Side-chain replacements in a minibinder against a phage minor head protein

The target is a phage minor head protein from Eubacteriales, or possibly one domain of it.

Target sequence: MRRAERIARTELHQARTAAVHASATMTADAGVPMVKVWSAAHDERTRVAHAEADGQTRPVDEPFEVGGELLRYPGDRANGSAKNTIQCRCTATYVEDEIG

The binder is a 94-residue minibinder with this starting sequence: QKKKEKLKEINKILQYFDKIFSYFENKLDNGTTPFSDDKIVHIAIKFLFALALFYKKDITKLLKDDDELKEILEFIFKQMISQYIYYVSKAFED

The target site combines a helical surface, bearing Arg9, Leu12, Arg16, Val20 and Met26, with strand residues including Thr91, Thr93 and Tyr94. The binder meets it mainly through helix 1, supported by helix 3. Every verdict on binding rests on the interface in a predicted structure, so structures and outcomes alike are computed, not measured. Each mutant is made from and compared with the working design, the best so far. Replaced residues are always the binder's.

(1) Leu7 to Glu with Glu25 to Asp gives a large predicted loss. In helix 1, Leu7 lies against target Thr27, with a backbone hydrogen bond, while Glu25 forms a salt bridge with target Arg9. The mutant cannot be placed reliably. Charging a nonpolar contact and shortening an acidic side chain could each contribute.

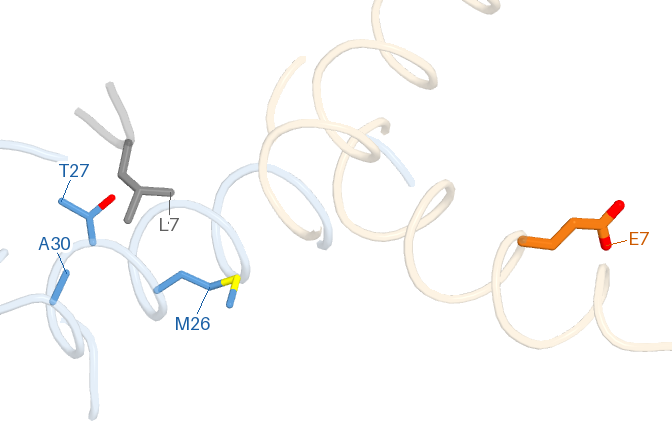
Leu7 to Glu, overlaid on the earlier pose near target Met26, Thr27 and Ala30, with the old side chain gray, the new one orange and target residues blue. Each close-up shows one of several predicted models, with close polar atoms joined by dashes; the text follows the consensus of the predictions, so the two can differ.

(2) With Leu7 to His alone, predicted affinity falls sharply. No dependable binding pose remains. Both replacements tried here are more polar than leucine, which suggests that the surface around target Thr27 prefers a hydrophobic partner.

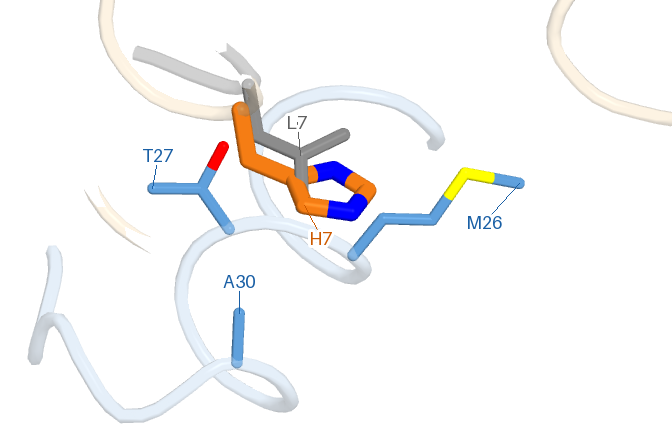
Leu7 to His near target Met26, Thr27 and Ala30.

(3) Phe21 to Trp is computed to be unfavorable. Either ring rests on target Arg16, but the mutant loses the hydrogen bond from binder Asn11 to target Ser23, and binder Glu25 switches its salt bridge from target Arg9 to Arg16. The larger ring may unsettle helix 1.

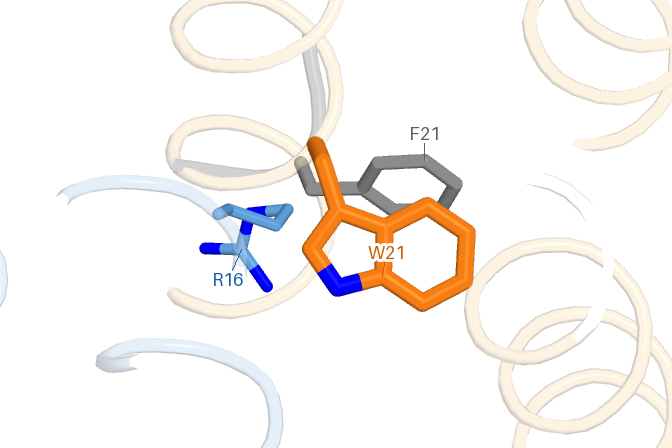
Phe21 to Trp beside target Arg16.

(4) Tyr87 to Phe, in helix 3, brings a predicted loss. Tyrosine only grazes target Arg9, and phenylalanine keeps no regular target contact. Binder Met80 also leaves target Arg16, although binder Ser22 and Glu25 gain polar contacts with it. The hydroxyl may help position helix 3.

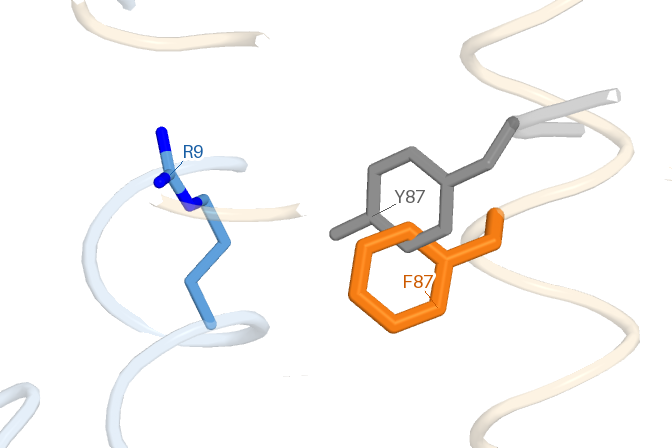
Tyr87 to Phe near target Arg9.

(5) Predicted affinity drops steeply for Phe21 to Asp. Aspartate could in principle pair with target Arg16, yet the model finds no reliable arrangement. A broad nonpolar face against the arginine appears more useful here than an opposite charge.

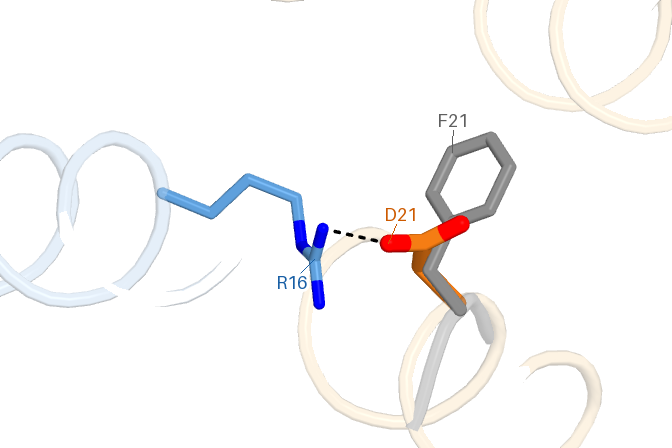
Phe21 to Asp beside target Arg16.

(6) Gln15 to Arg with Phe21 to Leu is computed to be strongly unfavorable. Gln15 touches target Val20 and Tyr94 and hydrogen-bonds to the Tyr94 backbone. The mutant's pose is uncertain, and disturbance of this strand contact cannot be separated from removal of the ring at 21.

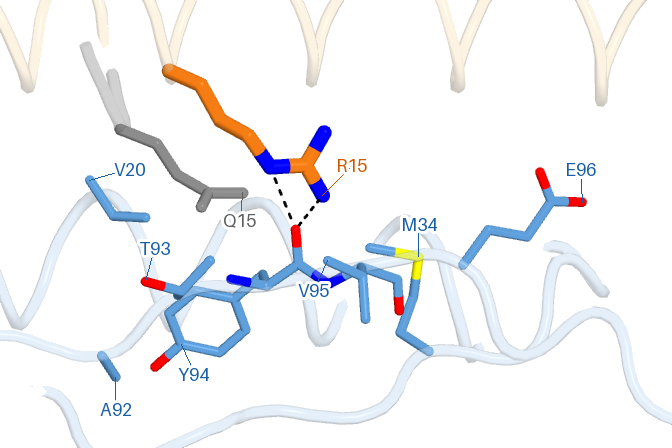
Gln15 to Arg near target Val20, Thr93 and Tyr94.

(7) Lys19 to Arg with Phe21 to Asn produces a large predicted loss. Lys19 hydrogen-bonds to target Thr91 and Thr93, and the mutant has no trustworthy pose. Arginine preserves the charge, but its suitability remains unknown because losing Phe21 could account for the result.

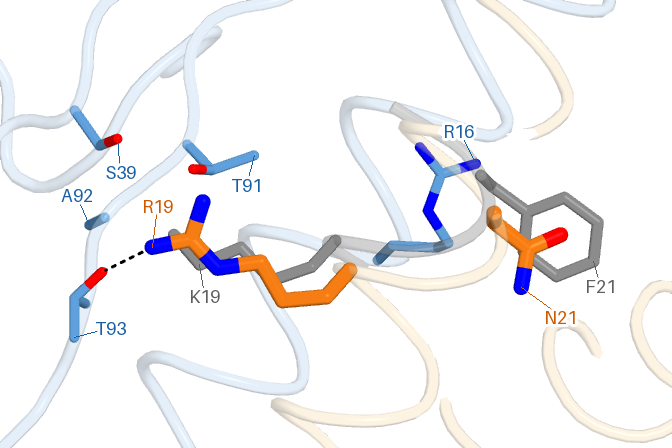
Lys19 to Arg and Phe21 to Asn near target Arg16, Thr91 and Thr93.

(8) Leu69 to Tyr leaves predicted affinity essentially unchanged. Both side chains reach target Met26 from helix 3. Binder Gln79 gains contact with target Ala15, while binder Gln15 loses contact with target Val20. The position seems to tolerate a ring, but the working design keeps leucine.

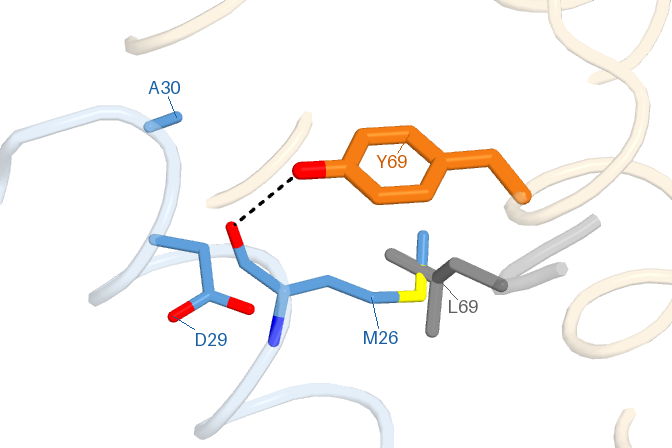
Leu69 to Tyr near target Met26, Asp29 and Ala30, with the earlier binder overlaid on the new pose.

(9) For Lys19 to Glu, predicted affinity falls a long way. The complex is no longer modelled with confidence. Glutamate is shorter, oppositely charged and unable to donate hydrogen bonds, so it probably cannot reproduce the lysine's links to target Thr91 and Thr93.

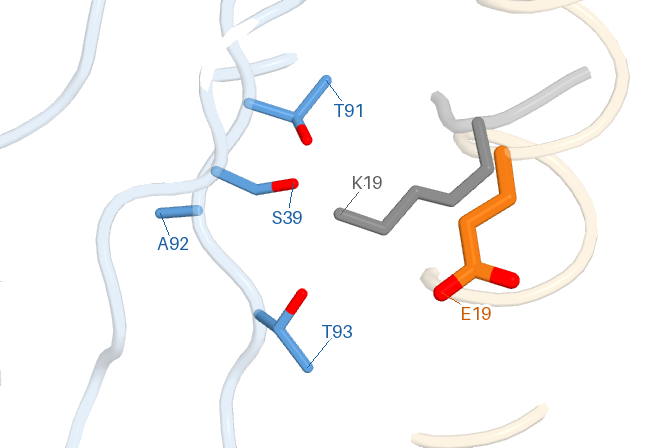
Lys19 to Glu near target Ser39, Thr91 and Thr93.

(10) Phe17 to Trp is computed to be highly unfavorable. This helix 1 residue has no persistent target contact, yet the mutant lacks a reliable pose. Interface contacts do not explain this; the larger ring may crowd the binder's own fold.

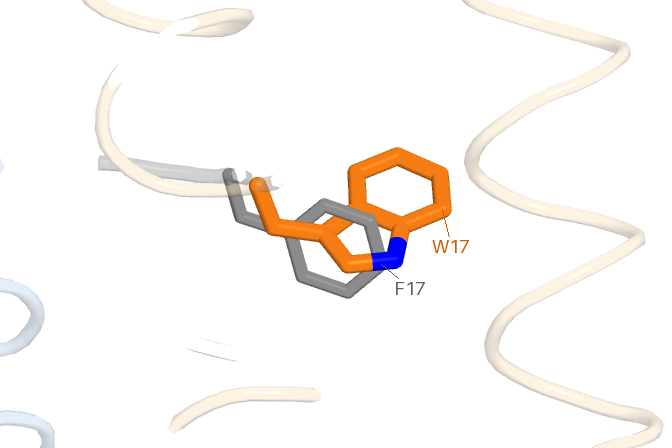
Phe17 to Trp, with no target residue close enough to draw.

(11) Gln83 to Arg lowers predicted affinity. Glutamine in helix 3 lies against target Leu12, whereas arginine finds no lasting partner. Binder Glu25 again trades target Arg9 for Arg16. A long cationic side chain may be ill suited to this arginine-rich target helix.

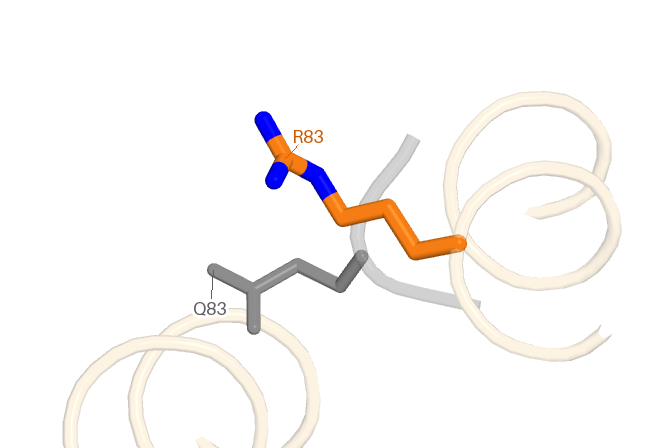
Gln83 to Arg, with the earlier binder overlaid on the new pose and no target residue close enough to draw.

(12) Ile72 to Glu yields a predicted gain. Isoleucine makes no sustained target contact, but glutamate reaches target Met26 from helix 3, and binder Ile76 joins it. Hydrogen bonds also appear between binder Ser22 and target Arg16, and between binder Glu25 and target Arg9, the latter involving backbone. Glu72 forms no salt bridge with the target, so the benefit may come from its methylene groups and a small shift in fit. It enters the working design.

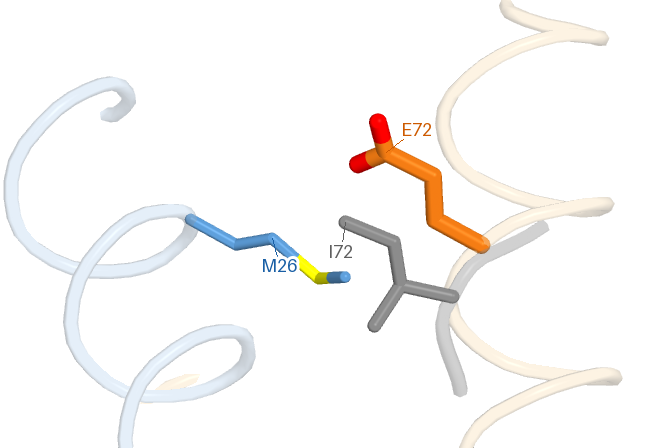
Ile72 to Glu beside target Met26, with the earlier binder overlaid on the new pose.

(13) A large predicted loss follows Lys19 to Phe with Leu28 to Gln. Phenylalanine cannot hydrogen-bond to target Thr91 and Thr93, and glutamine gives up leucine's contact with target Arg9. Binder Glu25 also loses Arg9. Either replacement could be responsible, though the result fits a need for a donor at 19.

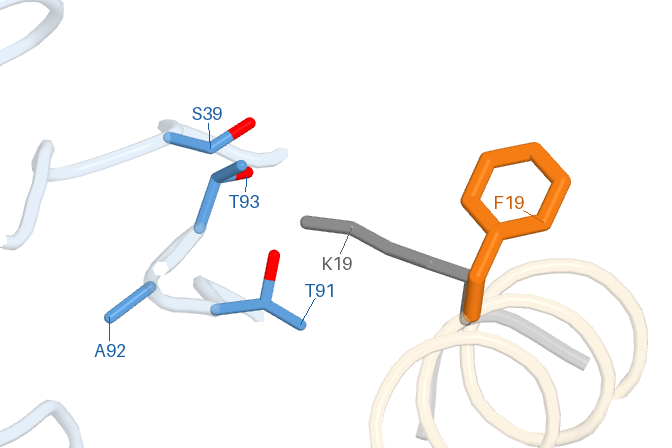
Lys19 to Phe near target Ser39, Thr91 and Thr93.

(14) Leu28 to Asp with Met80 to Leu sharply reduces predicted affinity. Aspartate only brushes target Arg9 despite its complementary charge, and Leu80 loses methionine's contact with target Arg16. The salt bridge from binder Glu25 again moves from Arg9 to Arg16. Reduced nonpolar contact at either position may be the cause.

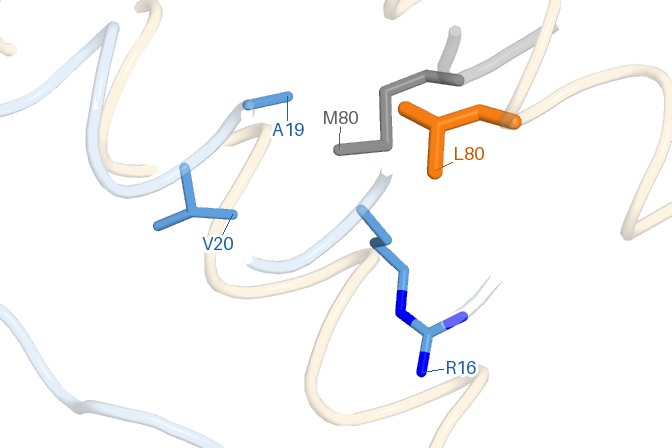
Met80 to Leu near target Arg16, Ala19 and Val20.

(15) With Asn11 to Phe and Leu73 to Phe, predicted affinity rises substantially. Asn11 hydrogen-bonds to target Ser23 and the Val20 backbone. Phe11 gives up these bonds and nestles against target Ser23, Ala24, Met34 and Tyr94, spanning helix and strands. Phe73 retains leucine's contact with target Met26, and binder Leu7, Lys8 and Leu14 gain contacts along the target helix. Burying a ring in a largely hydrophobic patch is a plausible explanation, but neither replacement is tested alone. Both join the working design.

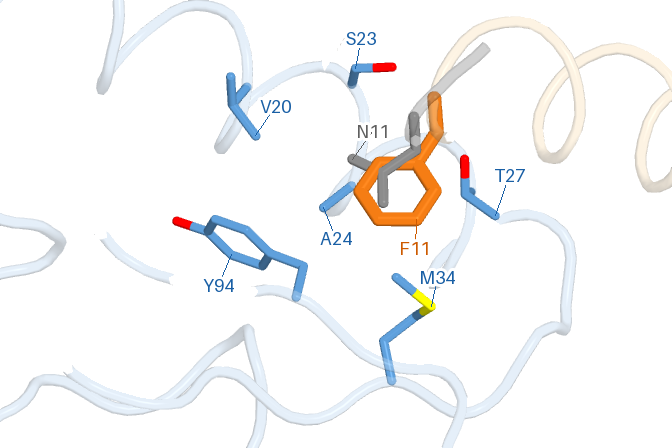
Asn11 to Phe among target Val20, Ser23, Ala24, Met34 and Tyr94.

(16) Phe21 to Ile with Tyr84 to Phe is computed to be markedly unfavorable. Both original rings touch target Leu12 and Arg16. Ile21 retains only Arg16, and Phe84 holds neither. Farther away, binder Leu7 loses its backbone hydrogen bond to target Thr27. The binder may be reseated, but the two effects cannot be separated.

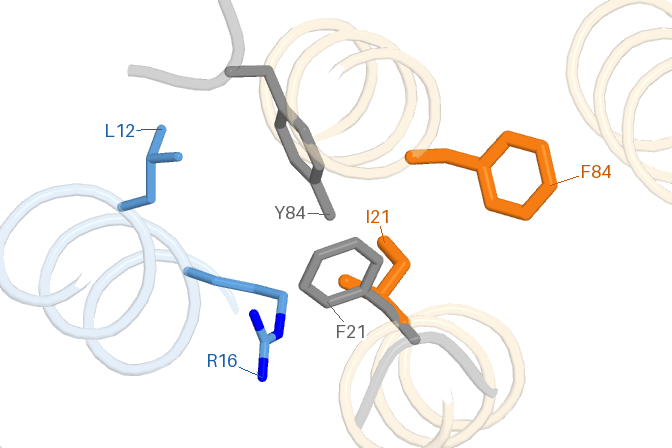
Phe21 to Ile and Tyr84 to Phe near target Leu12 and Arg16.

The best design overall is mutant 15, which carries Asn11 to Phe, Ile72 to Glu and Leu73 to Phe. It has a confidently modelled interface and a large predicted gain over the start.

Final sequence: QKKKEKLKEIFKILQYFDKIFSYFENKLDNGTTPFSDDKIVHIAIKFLFALALFYKKDITKLLKDDDELKEEFEFIFKQMISQYIYYVSKAFED

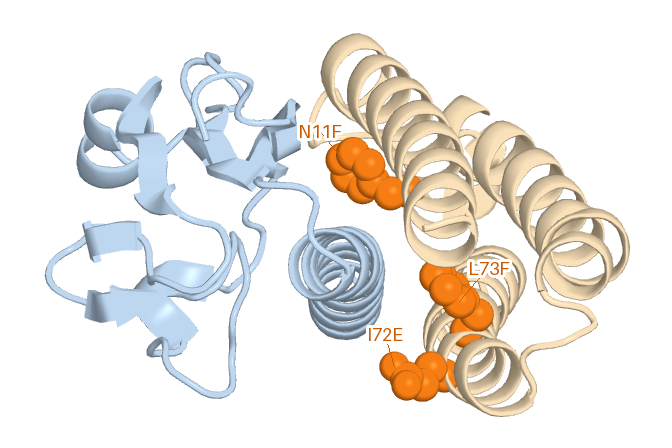
The final complex, with the target pale blue, the binder pale orange and side chains that differ from the start as orange spheres.

The predictions favor a binder whose helix 1 combines nonpolar contacts with well-placed polar ones. That means leucine at 7 against target Thr27, phenylalanine at 21 against target Leu12 and Arg16, and lysine at 19 donating to target Thr91 and Thr93. Phenylalanine at 11, beside target Met34 and Tyr94, is favored together with phenylalanine at 73. In the final model, binder Gln15 bonds to the target Tyr94 backbone, while binder Asp18, Glu25 and Asp29 pair with target Arg16 or Arg89.

On helix 3, the predictions favor Glu72 alongside Phe73 at target Met26, with Gln83, Tyr84 and Tyr87 kept around target Leu12. They argue against polar side chains at 7, acids at 19 or 21, tryptophan at 17 or 21, arginine at 83 and removal of the Tyr87 hydroxyl. Evidence for keeping binder Gln15, Glu25, Leu28, Met80 and Tyr84 is weaker, since each is replaced only in a double mutant.